Substitutions in a minibinder against a galactitol-specific phosphotransferase IIB component

A lysine, long in its carbon chain and charged at its tip, sits on a loop at one side of this binding site. It belongs to the galactitol-specific phosphotransferase enzyme IIB component from Clostridia, the target of an 84-residue minibinder. All structures and effects on binding described here were computed, not measured.

Target sequence: MKAKINIAVACGGGIFTTTVVTDKIKEILKKEKIPFSINPHKITEVPNLEGYDLIVVTGKTNAKNKAGAPVMLGLPLFTGVGAEQFTEELLEAVKKIMDE

Starting binder: SPISKAELRRAILIITLAVRDIAAGTDDPENDPGLDKFIEILAEFALRNQITVRILRRLAKKNDDKARKVFKKIIRRVEEALAQ

In silico complex, binder last:
Amino acid sequence: MKAKINIAVACGGGIFTTTVVTDKIKEILKKEKIPFSINPHKITEVPNLEGYDLIVVTGKTNAKNKAGAPVMLGLPLFTGVGAEQFTEELLEAVKKIMDE
Amino acid sequence: SPISKAELRRAILIITLAVRDIAAGTDDPENDPGLDKFIEILAEFALRNQITVRILRRLAKKNDDKARKVFKKIIRRVEEALAQ
């Protein structure tokens, strides 16, 4: 059982989009009282990231993480289109990871 | 009902920043199937926020070549949705 979730947020190039998505993830996790660490990365780093439980991308990628962290698309949080479904999927993934 | 001018301006900023971020991660927007999910989300966003094809064409002209190509894909998807 993990004490906190370690999340990478990976952008294609837009710092503002990454910041907005990061802040919304923080808001979701704080509301659920889930302890977290979130760090920004370039989307090109995704295949080689280590030490992350979950990766949320704000840009385009088909890359998988070699260390095995699942990758989710965070654009719904930025646009609001599908944001409720993204939130449900995020919390399901986080709770499953932390129970392992 | 019509959205406010302020709401439309905010929606235009959001779609522009999203397109630029997507374009930065894409080498060839015309031949990248990995964009399909992004195009679907952004076309729906444009429809919900009353961003017209005319507005999208203006945004395309104000942006670099890669972002312009992403906007063109969004326009095509919006036009398909409106024809249905």
């Amino acid at each position: 059982m993990k004490a906190k979730i370690n999340i990478a947020v990976a952008c294609g190039g837009g710092i503002f989009t990454t910041t907005v998505v990061t802040d919304k993830i923080k808001e979701i996790l704080k509301k659920e009282k889930i302890p977290f660490s979130i760090n920004p990365h370039k989307i090109t780093e995704v295949p080689n990231l280590e030490g992350y439980d979950l990766i949320v991308v704000t840009g385009k990628t088909n890359a998988k993480n070699k260390a095995g962290a699942p990758v989710m698309l965070g654009l719904p949080l930025f646009t609001g289109v599908g944001a409720e479904q993204f939130t449900e999927e995020l919390l399901e993934a986080v709770k499953k990871i932390m129970d392992e | 009902s019509p959205i406010s001018k302020a709401e439309l301006r905010r929606a235009i900023l959001i779609i522009t920043l999203a397109v630029r971020d997507i374009a930065a991660g894409t080498d060839d927007p015309e031949n990248d199937p990995g964009l399909d999910k992004f195009i679907e989300i952004l076309a729906e966003f444009a429809l919900r926020n009353q961003i017209t094809v005319r507005i999208l064409r203006r945004l395309a002209k104000k942006n670099d070549d890669k972002a312009r190509k992403v906007f063109k894909k969004i326009i095509r998807r919006v036009e398909e949705a409106l024809a249905q």

That lysine, Lys60, began in a salt bridge with binder Asp32. The binder's first helix met the target's Gly12–Gly14 loop, Phe16 and Phe78, while its second ran past Leu73, Leu75, Pro76, Thr79 and Val81. Each candidate carried one binder substitution and was compared with the working design, the best so far.

1. Carrying G34L, the binder was predicted to bind less well than the starting design. Gly34, in the second helix, had only grazed target Lys60. Leucine packed against Lys60 and Asn62, while binder Ile14 lost contact with target Thr79. A greasy side chain may have suited this polar loop poorly.

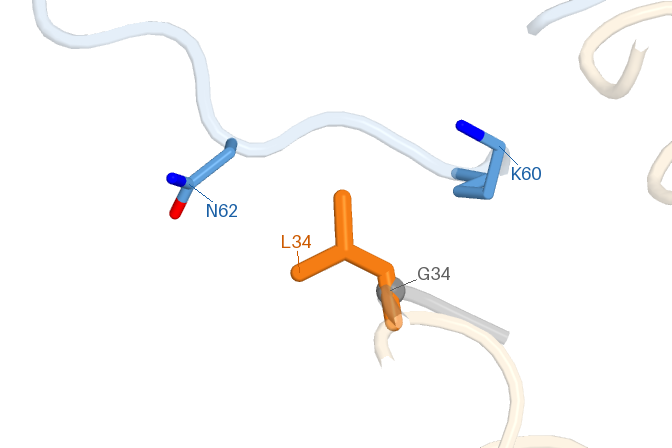
G34L beside target Lys60 and Asn62, with the old side chain gray, the new one orange and target residues blue. In every panel, a dashed line is a polar contact in that particular model; the discussion ignores those that don't recur across predictions.

2. After G25A, the model showed a loss in affinity. Gly25, in the first helix, had lain at the fringe of target Lys60. Alanine also brushed target Gly12 and Ile43, and binder Phe38 gained contact with target Thr58. Nothing in these contacts explained the loss, though even a methyl group may crowd a close approach.

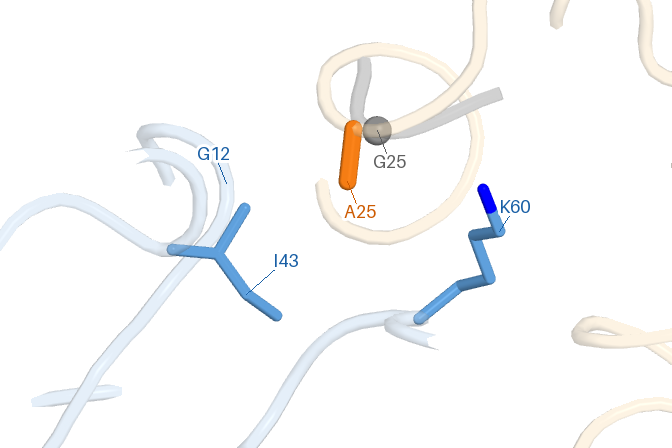
G25A with target Gly12, Ile43 and Lys60.

3. When I41Q was introduced, the predicted verdict was impairment. Ile41, in the second helix, had rested on target Leu75, Pro76, Thr79 and Val81. Glutamine gave up Thr79 and formed a hydrogen bond to the Val81 backbone. That bond apparently did not repay the cost of placing an amide on a largely nonpolar patch.

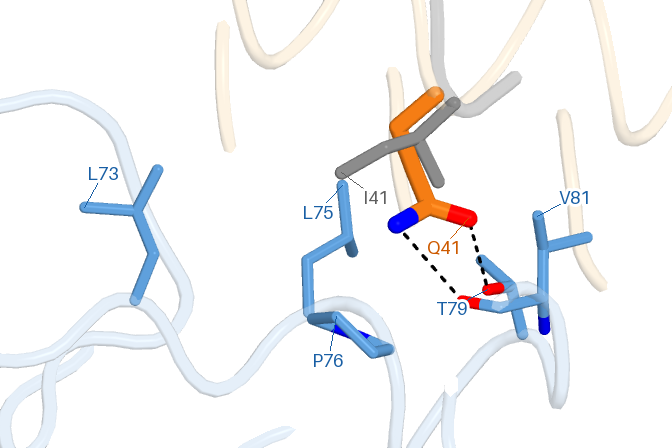
I41Q with target Leu73, Leu75, Pro76, Thr79 and Val81.

4. With I14S, the binder was weaker in modelled binding. Ile14, in the first helix, had covered target Phe78 and Thr79. Serine reached only Phe78, and binder Leu17 lost its own contact with that ring. A small polar residue probably left too much hydrophobic surface uncovered.

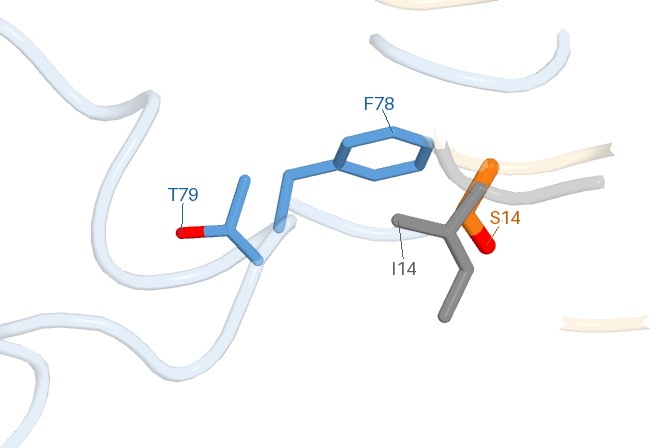
I14S with target Phe78 and Thr79.

5. F45A brought a large loss in predicted affinity. The Phe45 ring, in the second helix, had lain against target Thr79 and Val81, which alanine could scarcely reach. The ring's broad nonpolar face therefore seemed to be a major support of the interface.

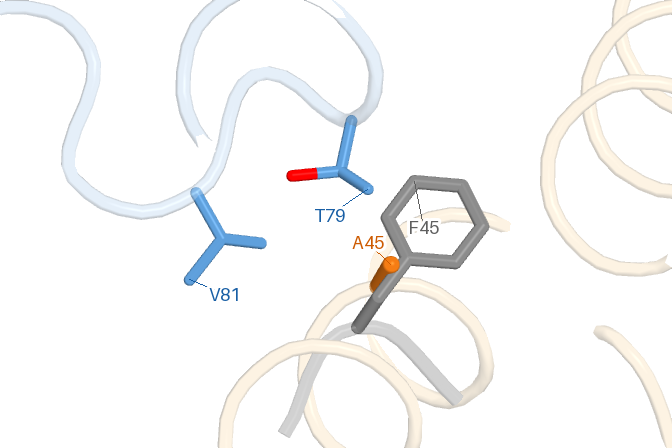
F45A with target Thr79 and Val81.

6. For E44D, the computed result was poorer binding. Aspartate at this second-helix position still touched target Val81, as glutamate had, but binder Ile41 came away from target Thr79 and Val81. Shortening the side chain drew its charge nearer the helix and may have unsettled the neighboring packing.

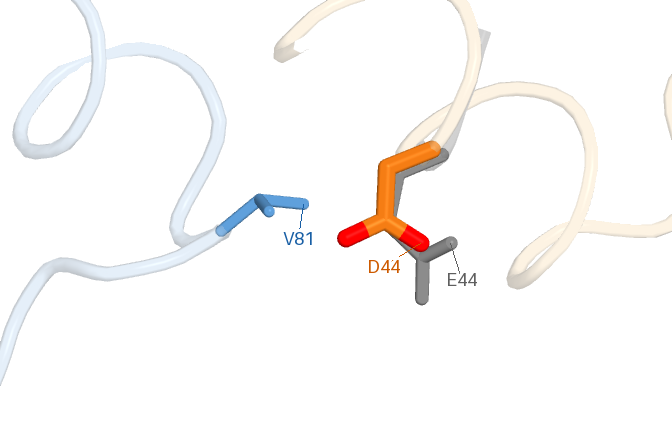
E44D with target Val81.

7. Carrying L35A, the binder was expected to bind more weakly. Leu35, in the second helix, had packed against target Lys60, whereas alanine made only glancing contact. Lysine's carbon chain offers a hydrophobic surface, and alanine was probably too short to use it.

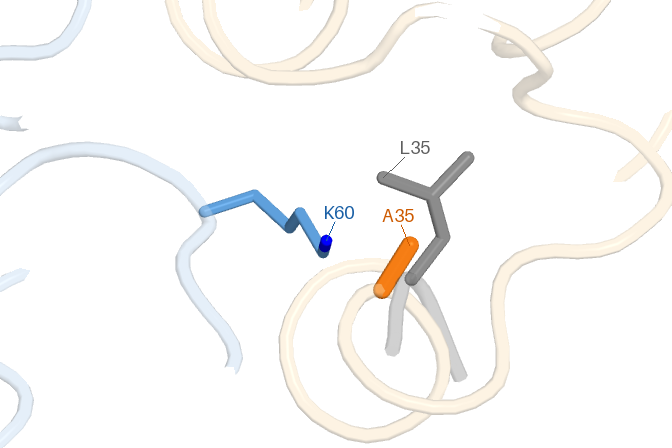
L35A with target Lys60.

8. After I41V, predicted affinity fell sharply. Isoleucine had spanned target Leu75, Pro76, Thr79 and Val81, but the valine candidate could not be placed with confidence, so its contacts were unknown. Together with I41Q, this suggested that the position needed both nonpolar character and sufficient reach.

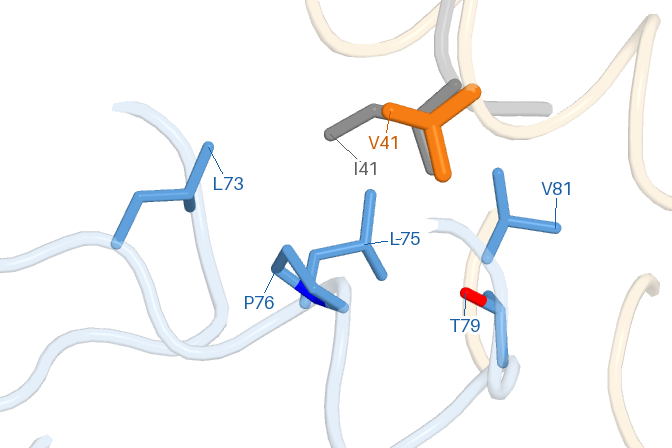
I41V with target Leu73, Leu75, Pro76, Thr79 and Val81.

9. When R48F was introduced, the modelled verdict was severe impairment. Arg48, in the second helix, had leaned on target Val81. No reliable binding arrangement emerged with phenylalanine, leaving the cause uncertain. Arginine can pack with its stem while keeping its charge in water, which a rigid nonpolar ring cannot imitate.

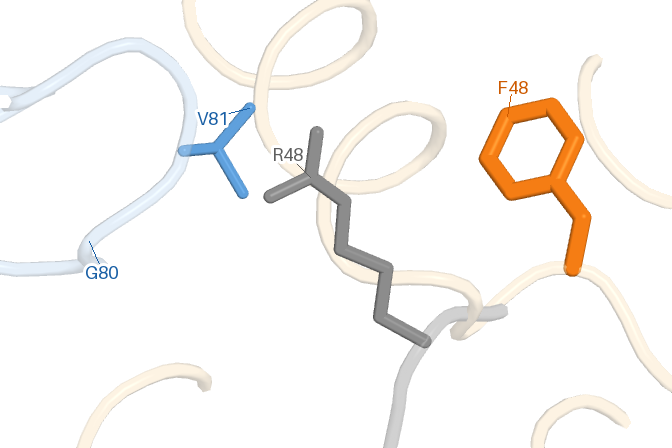
R48F, laid onto the earlier design's pose, with target Gly80 and Val81.

10. With G34D, the binder improved in predicted binding, and this candidate became the working design. Like glycine, aspartate only skimmed target Lys60, while binder Phe38 lost contact with target Gly59. The contacts did not account for the gain. A negative charge near the lysine may have helped, offering something leucine could not, but no salt bridge from Asp34 appeared.

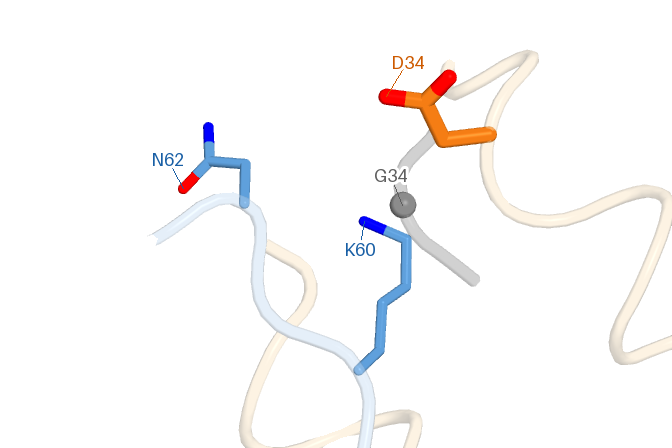
G34D with target Lys60 and Asn62.

11. L35W, made with Asp34 in place, caused a large computed loss in affinity. Tryptophan packed against target Lys60, as leucine had. Binder Asp21 gained contact with target Cys11 and hydrogen bonds to Thr58 and the Gly12 backbone, but binder Ile14 lost target Thr79. The bulky ring may have shifted the binder. With alanine also disfavored, an intermediate size seemed to fit best.

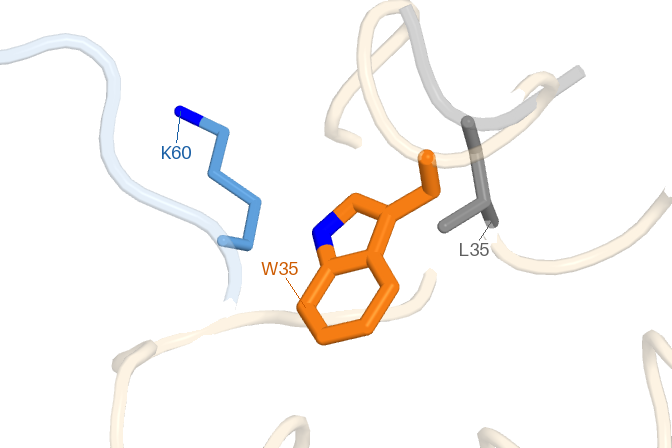
L35W with target Lys60.

12. For L17G, the prediction was much weaker binding. Leu17, in the first helix, had packed against target Phe16 and Phe78, whereas glycine barely reached Thr17 and Phe78. Binder Asp21 again gained hydrogen bonds to target Gly12 and Thr58. These apparently could not offset the missing hydrophobic cover, and glycine may also have loosened the helix.

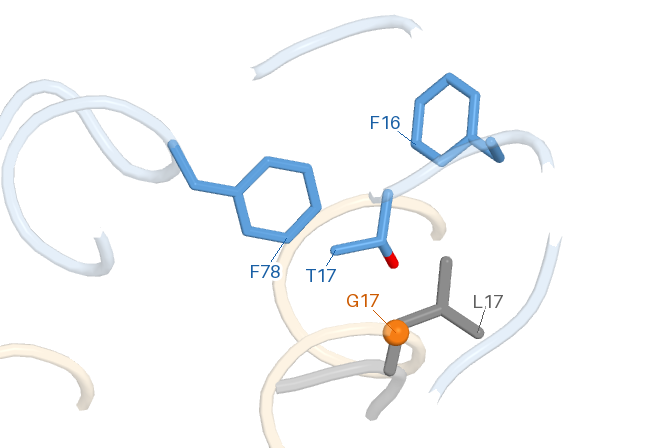
L17G with target Phe16, Thr17 and Phe78.

13. Carrying R48M, the binder was impaired in modelled binding. Methionine met target Val81 more lightly than arginine had, and binder Ile41 lost target Thr79. This came despite the same Asp21 hydrogen bonds and added packing of binder Asp32 against target Lys60. Both nonpolar replacements thus fell short of arginine, hinting that its polar tip mattered as well as its length.

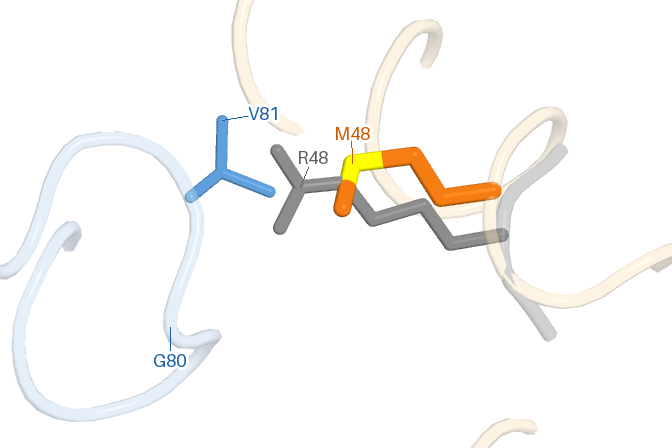
R48M with target Gly80 and Val81.

14. After F38S, the binder showed a large gain in predicted affinity, and the working design now carried G34D+F38S. Phe38, in the second helix, had packed against target Lys60 and Leu73. Serine instead formed a hydrogen bond to the backbone of target Gly59. Binder Asp21 also gained backbone hydrogen bonds to target Gly12 and Gly14, and packed against the latter. Removing the ring plausibly let the binder settle closer, with a small hydroxyl well suited to the exposed backbone.

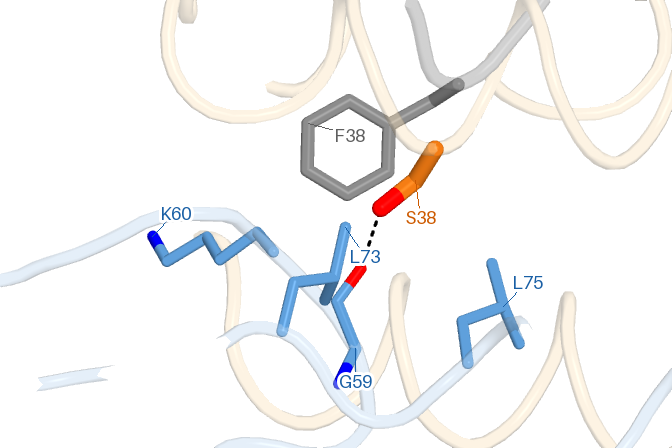
F38S with target Gly59, Lys60, Leu73 and Leu75.

15. When A24L was introduced, the computed verdict was essentially no change, and it was not kept. Ala24, in the first helix, had touched target Gly12, and leucine extended the contact to Gly13. A glycine loop presumably offered little hydrophobic surface to reward a larger side chain.

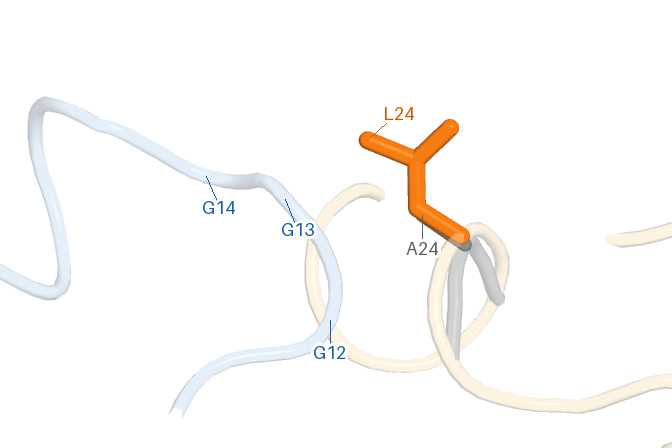
A24L with target Gly12, Gly13 and Gly14.

16. With I14F, predicted binding stayed about level, and the working design stood. Phenylalanine kept isoleucine's contact with target Phe78 and exchanged Thr79 for Phe16. Binder Leu17 lost Phe78, as it had with I14S, so that loss alone was unlikely to explain serine's result. The position seemed to need hydrophobic bulk more than one particular shape.

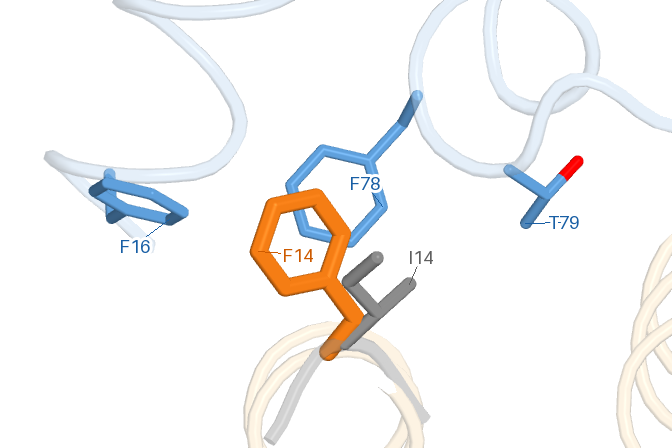
I14F with target Phe16, Phe78 and Thr79.

The best design overall carried G34D+F38S. It was predicted to bind far better than the start, with a confidently modelled interface in which the backbones of binder Gly25 and Asp34 also formed hydrogen bonds to target Lys60 and Thr61, respectively.

Final binder: SPISKAELRRAILIITLAVRDIAAGTDDPENDPDLDKSIEILAEFALRNQITVRILRRLAKKNDDKARKVFKKIIRRVEEALAQ

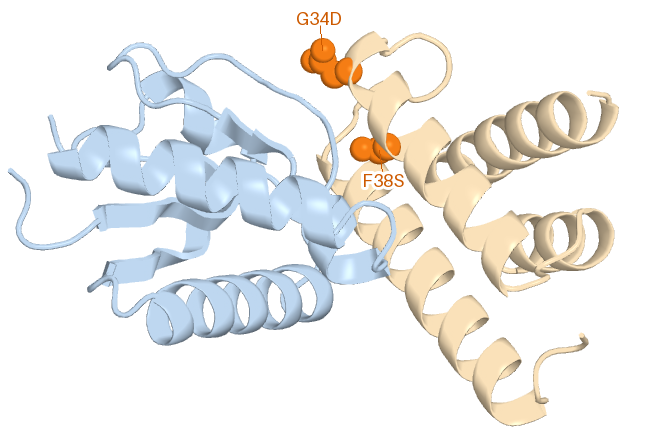
The final complex, with the target pale blue, the binder pale orange and the side chains that differ from the start as orange spheres.

The predictions favored hydrophobic cover on one part of this target and compact polar residues on another. Binder Ile41 and Phe45 carried the patch formed by target Leu75, Pro76, Thr79 and Val81, flanked by the long, charged Glu44 and Arg48. The target's Phe16 and Phe78 called for binder Leu17 and a sizeable hydrophobic residue at position 14.

Along the target's Gly59–Asn62 loop, the predictions favored binder Ser38, Asp34, a medium-sized Leu35 and Gly25. Binder Asp21, bonded to the glycine loop, and Asp32, paired with target Lys60, supplied further polar contacts, though neither was tested by substitution. The changes to avoid were shrinking the hydrophobic anchors, putting a polar residue at 14 or 41, shortening Glu44, making position 48 nonpolar, and placing bulky side chains at 34, 35 or 38.